The starting design was a 72-residue minibinder set against an acetyltransferase from Ligilactobacillus.

Target sequence: MAVIYTRKATIDDLNKIMSIVEDARELFKNDKIPQWQGSYPDEKRFKEDINNEEAYVLIVDDEVAGIGVLTTERQENYDAIEEGSWKRDDDYAAIHRAAISSKFRGMHLSNYLFSGLITIGVQKGYKDFRIDTHPGNERMKGLSEKFGFEKRGIIYVDEKIEPIRYAYELNL

Starting design: GERKDMVTVVVIDDDGRTYTFNFFFVDGKLIKIEARDEDGEKLSKDERAEIFAAANLDELAARLSEALSANQ

Backbone model:
């Protein structure tokens, strides 16, 4: 019997979060996805996310099995979307820095993490959700589409190598 | 106003069946639990109690309540 839920991250979770993130960096590298290959996201960023109460952990049987960040601040680079447009012009929540522990792969845990983060956003009153991902990140593209996100265009991140990202939006 | 929170807890039994427990809190106090099977149908009181005990959800609910109360 397994028990799965999403809760706010605390500082006590930080070491496990960073272990998950380092495993995810290796996965991106092996898939030739140029995401997370520099310092970002680093421990300082996750401390800020925790302190702002925007970091969440996915729990499986009392073990931290995933990390994700649900931000409610305006994402300045999203304002400059190209090759399309966002469908809604309201307040939105954005999902960032999501990863599942390699120990728990094969359990479809990314579904529970996304469902958990979207549910939290809905409870906070949000009806519009946004994400961005590298065009080569097939896992994130597939997960987003599975949840009903639609590609709205492209945005750019502050990276020297392949800064292009596909921008996805879920309108509830 | 009152602070309302909901935590969605998924239980997967040994046969791979899933159950969804939505725990509703007001000011850190658990006030309501809704439990549904994988078809979205409400569990009977007996089924809910059996799964609740088997998954130790009373302890989890208490920990969540304590954590939500500490943030007030």

Every structure and outcome described here came from a model's prediction, not from an experiment.

The binder's first strand lay along the target's N-terminal strand, with binder V10 and I12 making backbone hydrogen bonds to target I4 and A2. The binder's first helix covered target M1, while its second helix met target V3, Y5 and D62.

## Round 1: T8V

Binder T8, in the first strand, only grazed target I4, Y5, T6 and T119. The predicted effect of T8V was stronger binding, and the replacement was carried forward.

V8 formed a backbone hydrogen bond with target T6 and nestled against G116, T119 and I120 on a target helix. Binder D5 also gained a salt bridge to target K8. Exchanging a hydroxyl for a methyl probably suited this largely nonpolar spot and let the strands pair further.

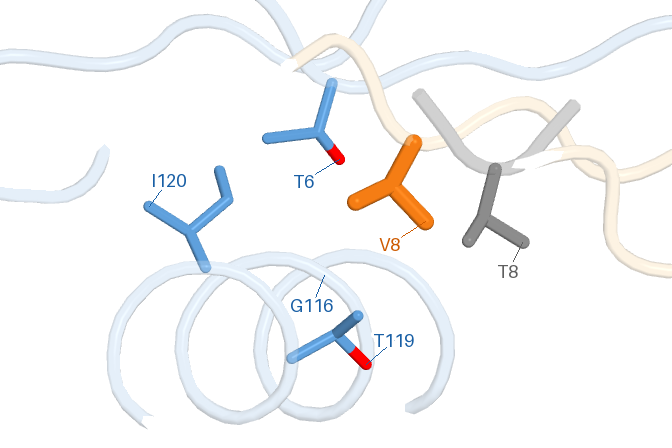
T8V near target T6, G116, T119 and I120, with the old side chain gray, the new one orange and target residues blue. Each close-up shows one of several predicted models, with close polar atoms joined by dashes; the text follows the consensus of the predictions, so the two can differ.

## Round 2: V9Y

Next along the strand, binder V9 rested on target Y5. Carrying V9Y, the binder was expected to attach far less firmly than the best design so far.

No reliable bound arrangement emerged. The tyrosine ring may have been too bulky for the space beside target Y5.

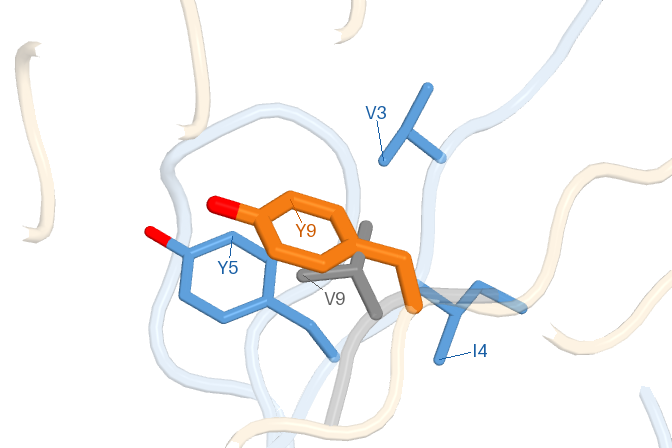
V9Y with target V3, I4 and Y5.

## Round 3: D5K+V10A

In the first strand, binder D5 paired with target K8 close to the like-charged E53, and binder V10 leaned on target Y112. The computed outcome of D5K+V10A for engagement of the target was a loss.

K5 merely brushed target Q123, and the salt bridge vanished, as did another between binder R3 and target E53. A10 kept valine's contacts with a smaller side chain. Either lost charge pairing or thinner packing could have been responsible.

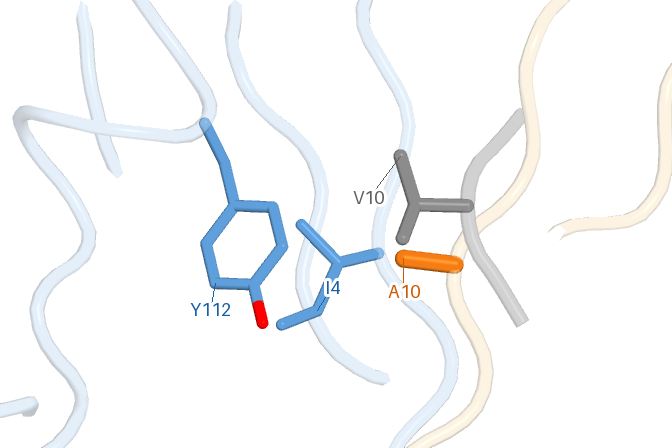
V10A with target I4 and Y112.

## Round 4: V11L+D14R

Binder V11, in the first strand, lightly touched target M1, A2 and V3, while binder loop residue D14 hydrogen-bonded to the M1 backbone. V11L+D14R sharply reduced predicted affinity.

L11 pressed on target M1 and V3, but binder A54 and L57 lost their hold on those residues, and R14 found no lasting partner. Leucine may have pushed the helices away, although its effect was not isolated.

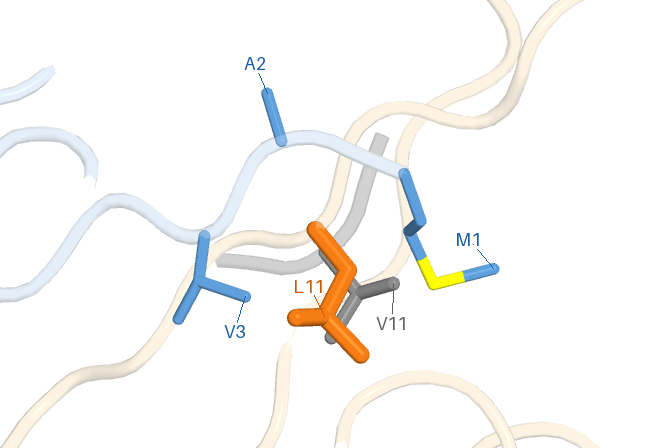
V11L with target M1, A2 and V3.

## Round 5: V9I+D14Q

These replacements revisited binder V9, on target Y5, and binder D14, bonded to target M1. In the model, V9I+D14Q left the binder about as sticky as before, and neither was kept.

I9 still lay against target Y5, whereas Q14 gave up the hydrogen bond. That bond seemed dispensable, unless isoleucine made up for it.

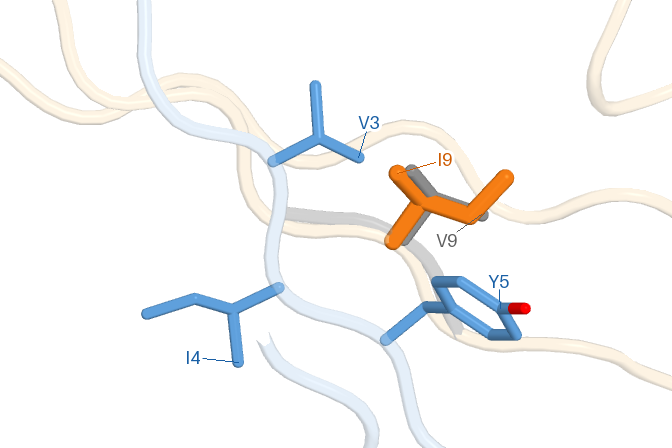
V9I with target V3, I4 and Y5.

## Round 6: A54K

Binder A54, in the first helix, sat against target M1. Versus the best design so far, A54K was predicted to bind about equally well and was not adopted.

K54 preserved the contact. Lysine's flexible hydrocarbon stem could plausibly touch the methionine while its charge stayed in water.

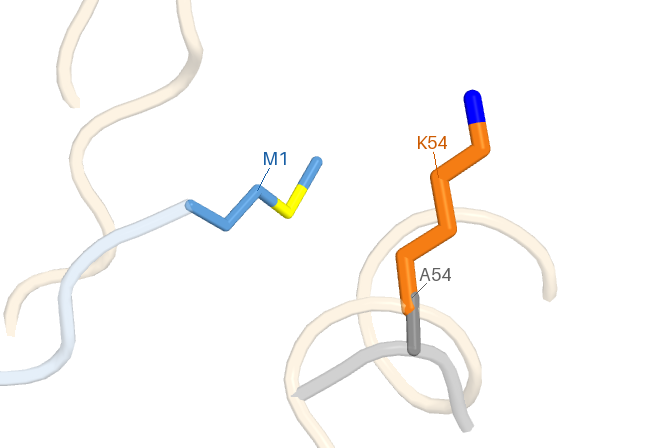
A54K with target M1.

## Round 7: A54V

The same binder alanine beside target M1 next became valine. The modelled effect of A54V was weaker binding.

V54 also touched target M1, so the contacts did not explain the loss. Unlike alanine and lysine, valine branches right beside the backbone, which may have suited the helix poorly.

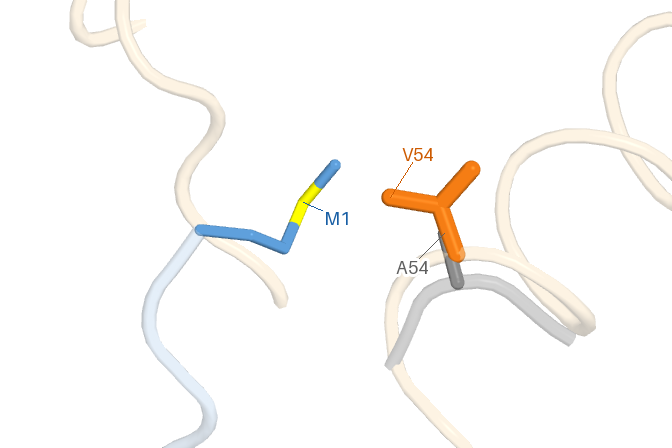
A54V with target M1.

## Round 8: E38Q+R63E

Binder loop residue E38 had no persistent target contact, while R63 in the second helix formed a salt bridge with target D62. With E38Q+R63E, the binder was predicted to attach more firmly, and both replacements joined T8V in the best design so far.

Q38 remained without a partner, and E63 placed a negative charge near the negative target D62. Such a pairing would normally repel, so the contacts left the gain unexplained, and neither replacement could be credited alone.

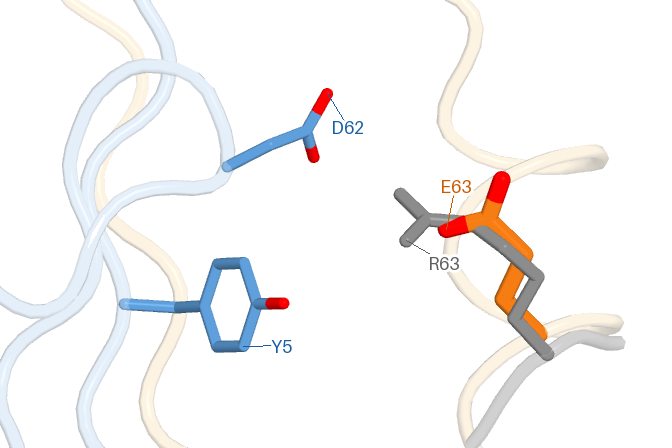
R63E with target Y5 and D62.

## Round 9: A55E

Binder A55, in the first helix, made only glancing contact with target M1 and V3. For predicted engagement of the target, A55E was a large loss.

E55 pressed against both residues, while binder I51 and A54 came away from target M1. A longer, charged side chain probably disrupted this nonpolar cluster, where shedding its water would be costly.

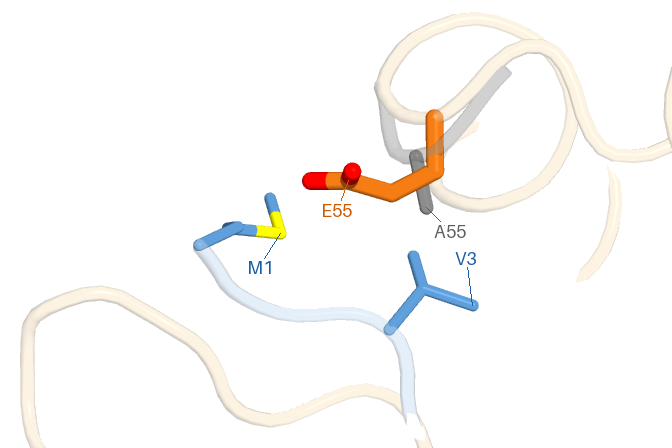
A55E with target M1 and V3.

## Round 10: D13A+L57F

Binder D13, ending the first strand, lay against target M1, and binder L57, in the second helix, against target V3. D13A+L57F greatly lowered computed affinity.

Both new side chains only skimmed those partners, and binder V8 lost contact with target I120. Alanine may have been too short, or phenylalanine the wrong shape, or both.

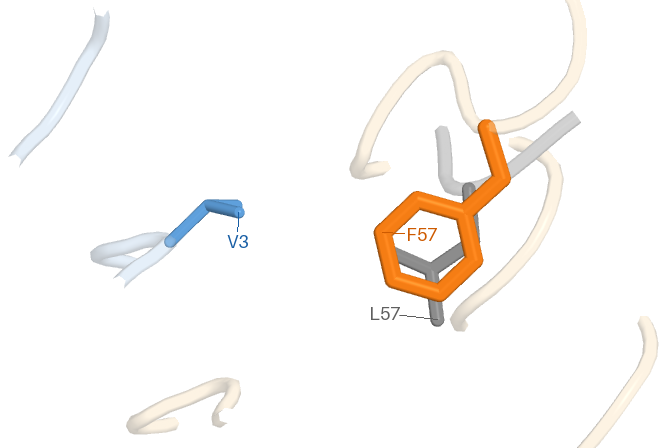
L57F with target V3.

## Round 11: V10T+K29R

Binder V10 bonded through its backbone to target I4 and touched Y112, while binder K29, in the third strand, had no regular target partner. V10T+K29R rendered the modelled binder less sticky.

T10 kept both contacts and R29 added none. A hydroxyl may have suited the target's aromatic ring less than a methyl did, though a contribution from R29 could not be excluded.

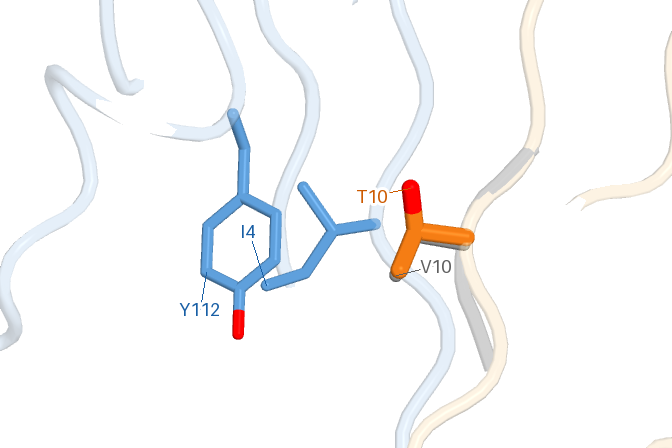
V10T with target I4 and Y112.

## Round 12: K4E

Binder K4, early in the first strand, scarcely reached target K8. Compared with the best design so far, K4E was predicted to bind worse.

E4 formed no salt bridge with that lysine despite its opposite charge, and binder I51 lost contact with target M1. The local contacts offered no clear explanation.

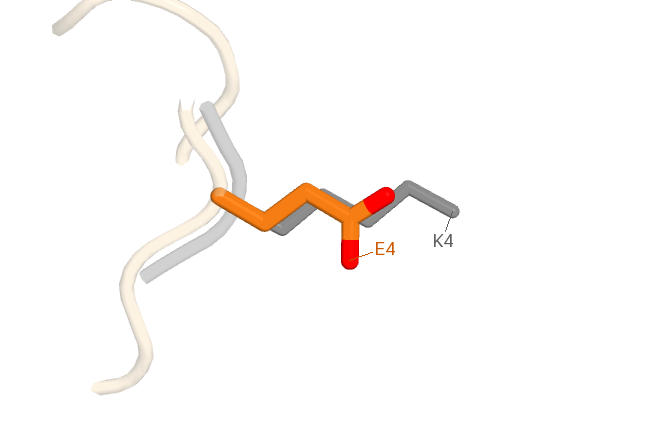
K4E, with no target residue near enough to be drawn.

## Round 13: G1S+I51V

Binder G1, at the chain's tip, had no stable target contact, whereas I51 in the first helix touched target M1. The expected effect of G1S+I51V was weaker binding.

Neither new residue held on to the target, and target M1 met binder A55 in place of A54. Shortening the isoleucine plausibly loosened the packing around the methionine, but it was not tested alone.

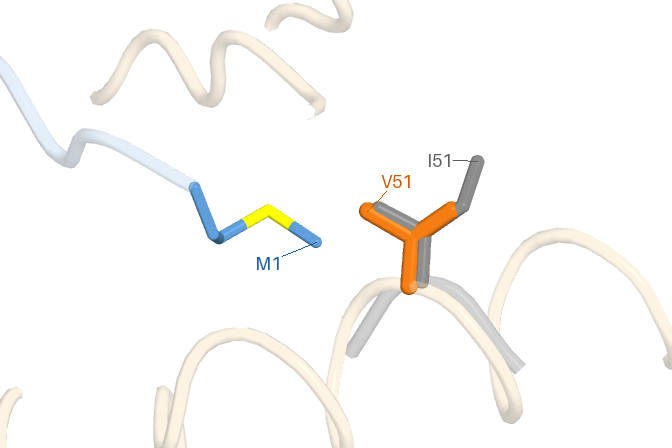
I51V with target M1.

## Round 14: V7R

Binder V7, in the first strand, rested against target Y5 and R7. Carrying V7R, the binder was predicted to attach much less firmly.

The binder shifted. Its new arginine made a backbone hydrogen bond to target Q123, its V11 paired with target I4, and the salt bridges to target K8 and E53 disappeared. A long positive side chain beside the target's own arginine probably upset the alignment of the strands.

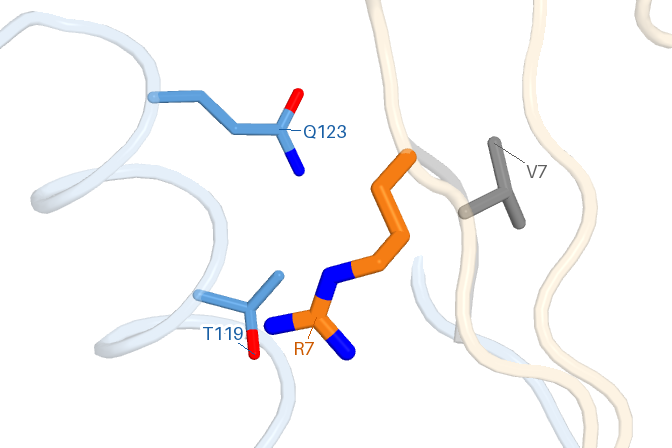
V7R with target T119 and Q123, the old binder laid onto the new pose.

## Round 15: I12G+L64I

Binder I12, in the first strand, paired with target A2 and touched Y112, while binder L64, in the second helix, met target Y5. The computed outcome of I12G+L64I was a severe loss of engagement.

The binder could not be placed with confidence. Glycine removes side-chain packing and frees the backbone, so the strand may have frayed, though L64I could also have disturbed the helix.

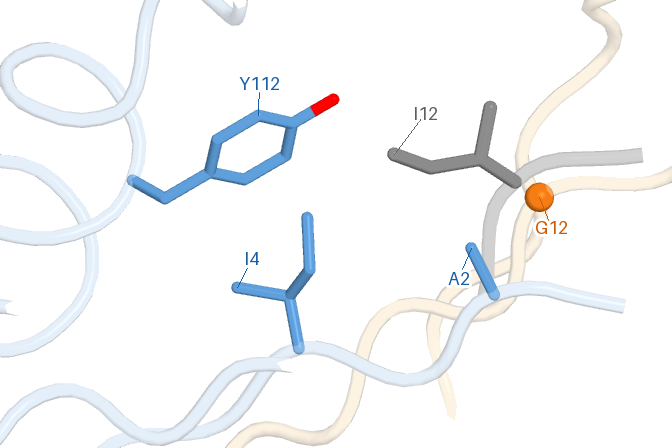
I12G with target A2, I4 and Y112.

## Round 16: A54K

Binder A54 still touched target M1 when lysine was tried again, now alongside E38Q+R63E. A54K was roughly neutral for predicted affinity and was not kept.

K54 again maintained the contact, consistent with this position accepting a flexible, helix-friendly side chain.

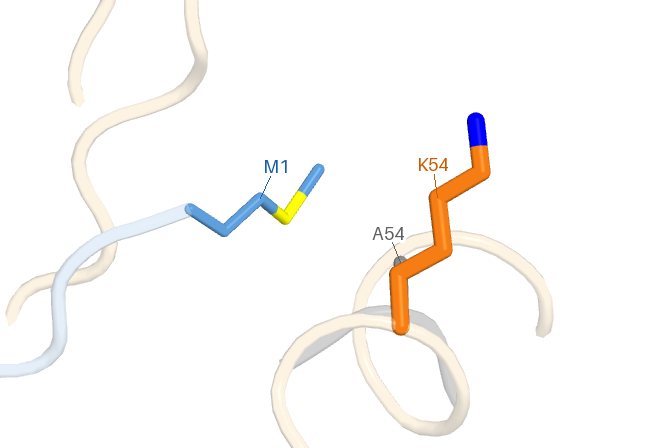
A54K with target M1.

## Round 17: L60N

Binder L60, in the second helix, lay on target Y5. In the prediction, L60N made the binder far less sticky.

N60 still met target Y5 and added a hydrogen bond to target D62, but binder D5 lost its salt bridge to target K8. The new bond apparently could not repay the loss of leucine's nonpolar surface against the ring.

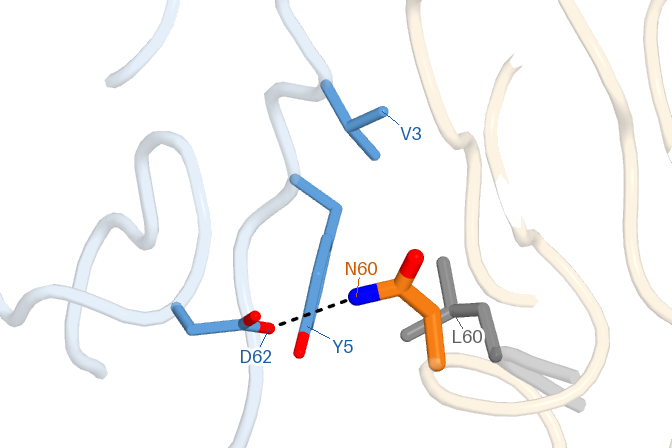
L60N with target V3, Y5 and D62.

## Round 18: V8Y+L60M

Binder V8 sat against target G116, T119 and I120, and binder L60 against target Y5. Versus the best design so far, V8Y+L60M was computed to bind about equally well and was set aside.

Y8 kept the backbone bond to target T6 and traded contact with I120 for packing and a hydrogen bond at S115. M60 stayed on target Y5. Both positions seemed to accept other side chains with ample nonpolar surface, although opposing effects might have cancelled.

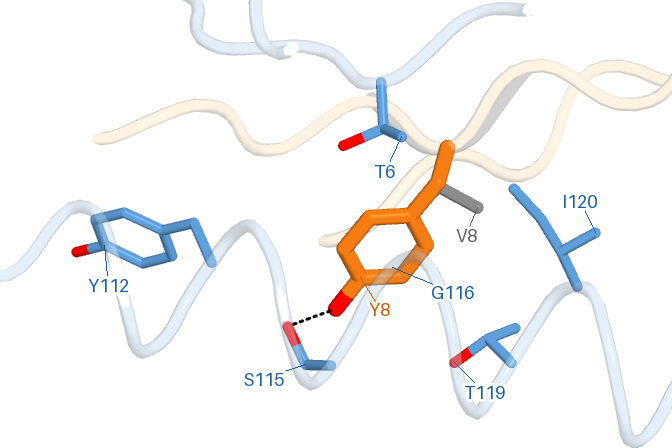
V8Y with target T6, Y112, S115, G116, T119 and I120.

## The final design and what the target favored

The best design overall was T8V+E38Q+R63E, which had a confidently modelled interface and was predicted to bind better than the start.

Final design: GERKDMVVVVVIDDDGRTYTFNFFFVDGKLIKIEARDQDGEKLSKDERAEIFAAANLDELAAELSEALSANQ

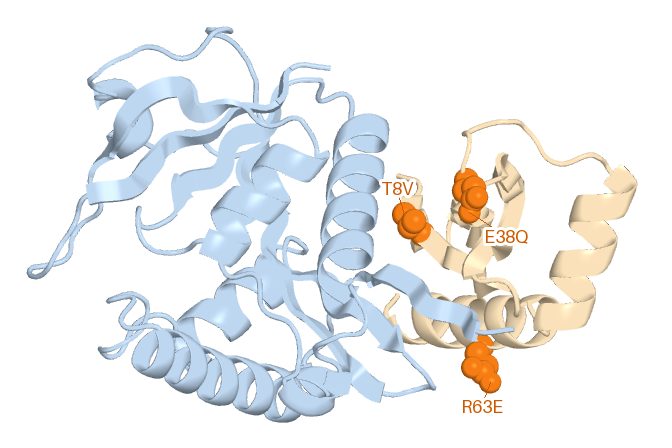
The whole final complex, with the target pale blue, the binder pale orange and side chains that differ from the start as orange spheres.

The predictions favored a binder strand whose positions 8, 10 and 12 paired with the backbone of target T6, I4 and A2. Their nonpolar side chains faced the target helix, with valine at 8 against G116, T119 and I120, and valine at 10 and isoleucine at 12 against Y112. On the strand's other face, compact binder V7 and V9 joined L60 and L64 around target Y5. Binder V11, I51, A54 and L57 covered target M1 and V3, with a small alanine beside them at 55. At the edge, binder R3 and D5 paired with target E53 and K8, while E38Q+R63E was favored as a pair for reasons the contacts did not reveal.

The predictions argued against an aromatic ring at binder position 9, arginine at 7, glutamate at 4 or 55, valine at 54 and asparagine at 60. Less certainly, because the replacements came in pairs, they disfavored enlarging 11 or 57, trimming 10, 12 or 51, and making 10 polar. Overall, they favored an aligned strand flanked by closely fitting nonpolar side chains, with charges left where water could reach them.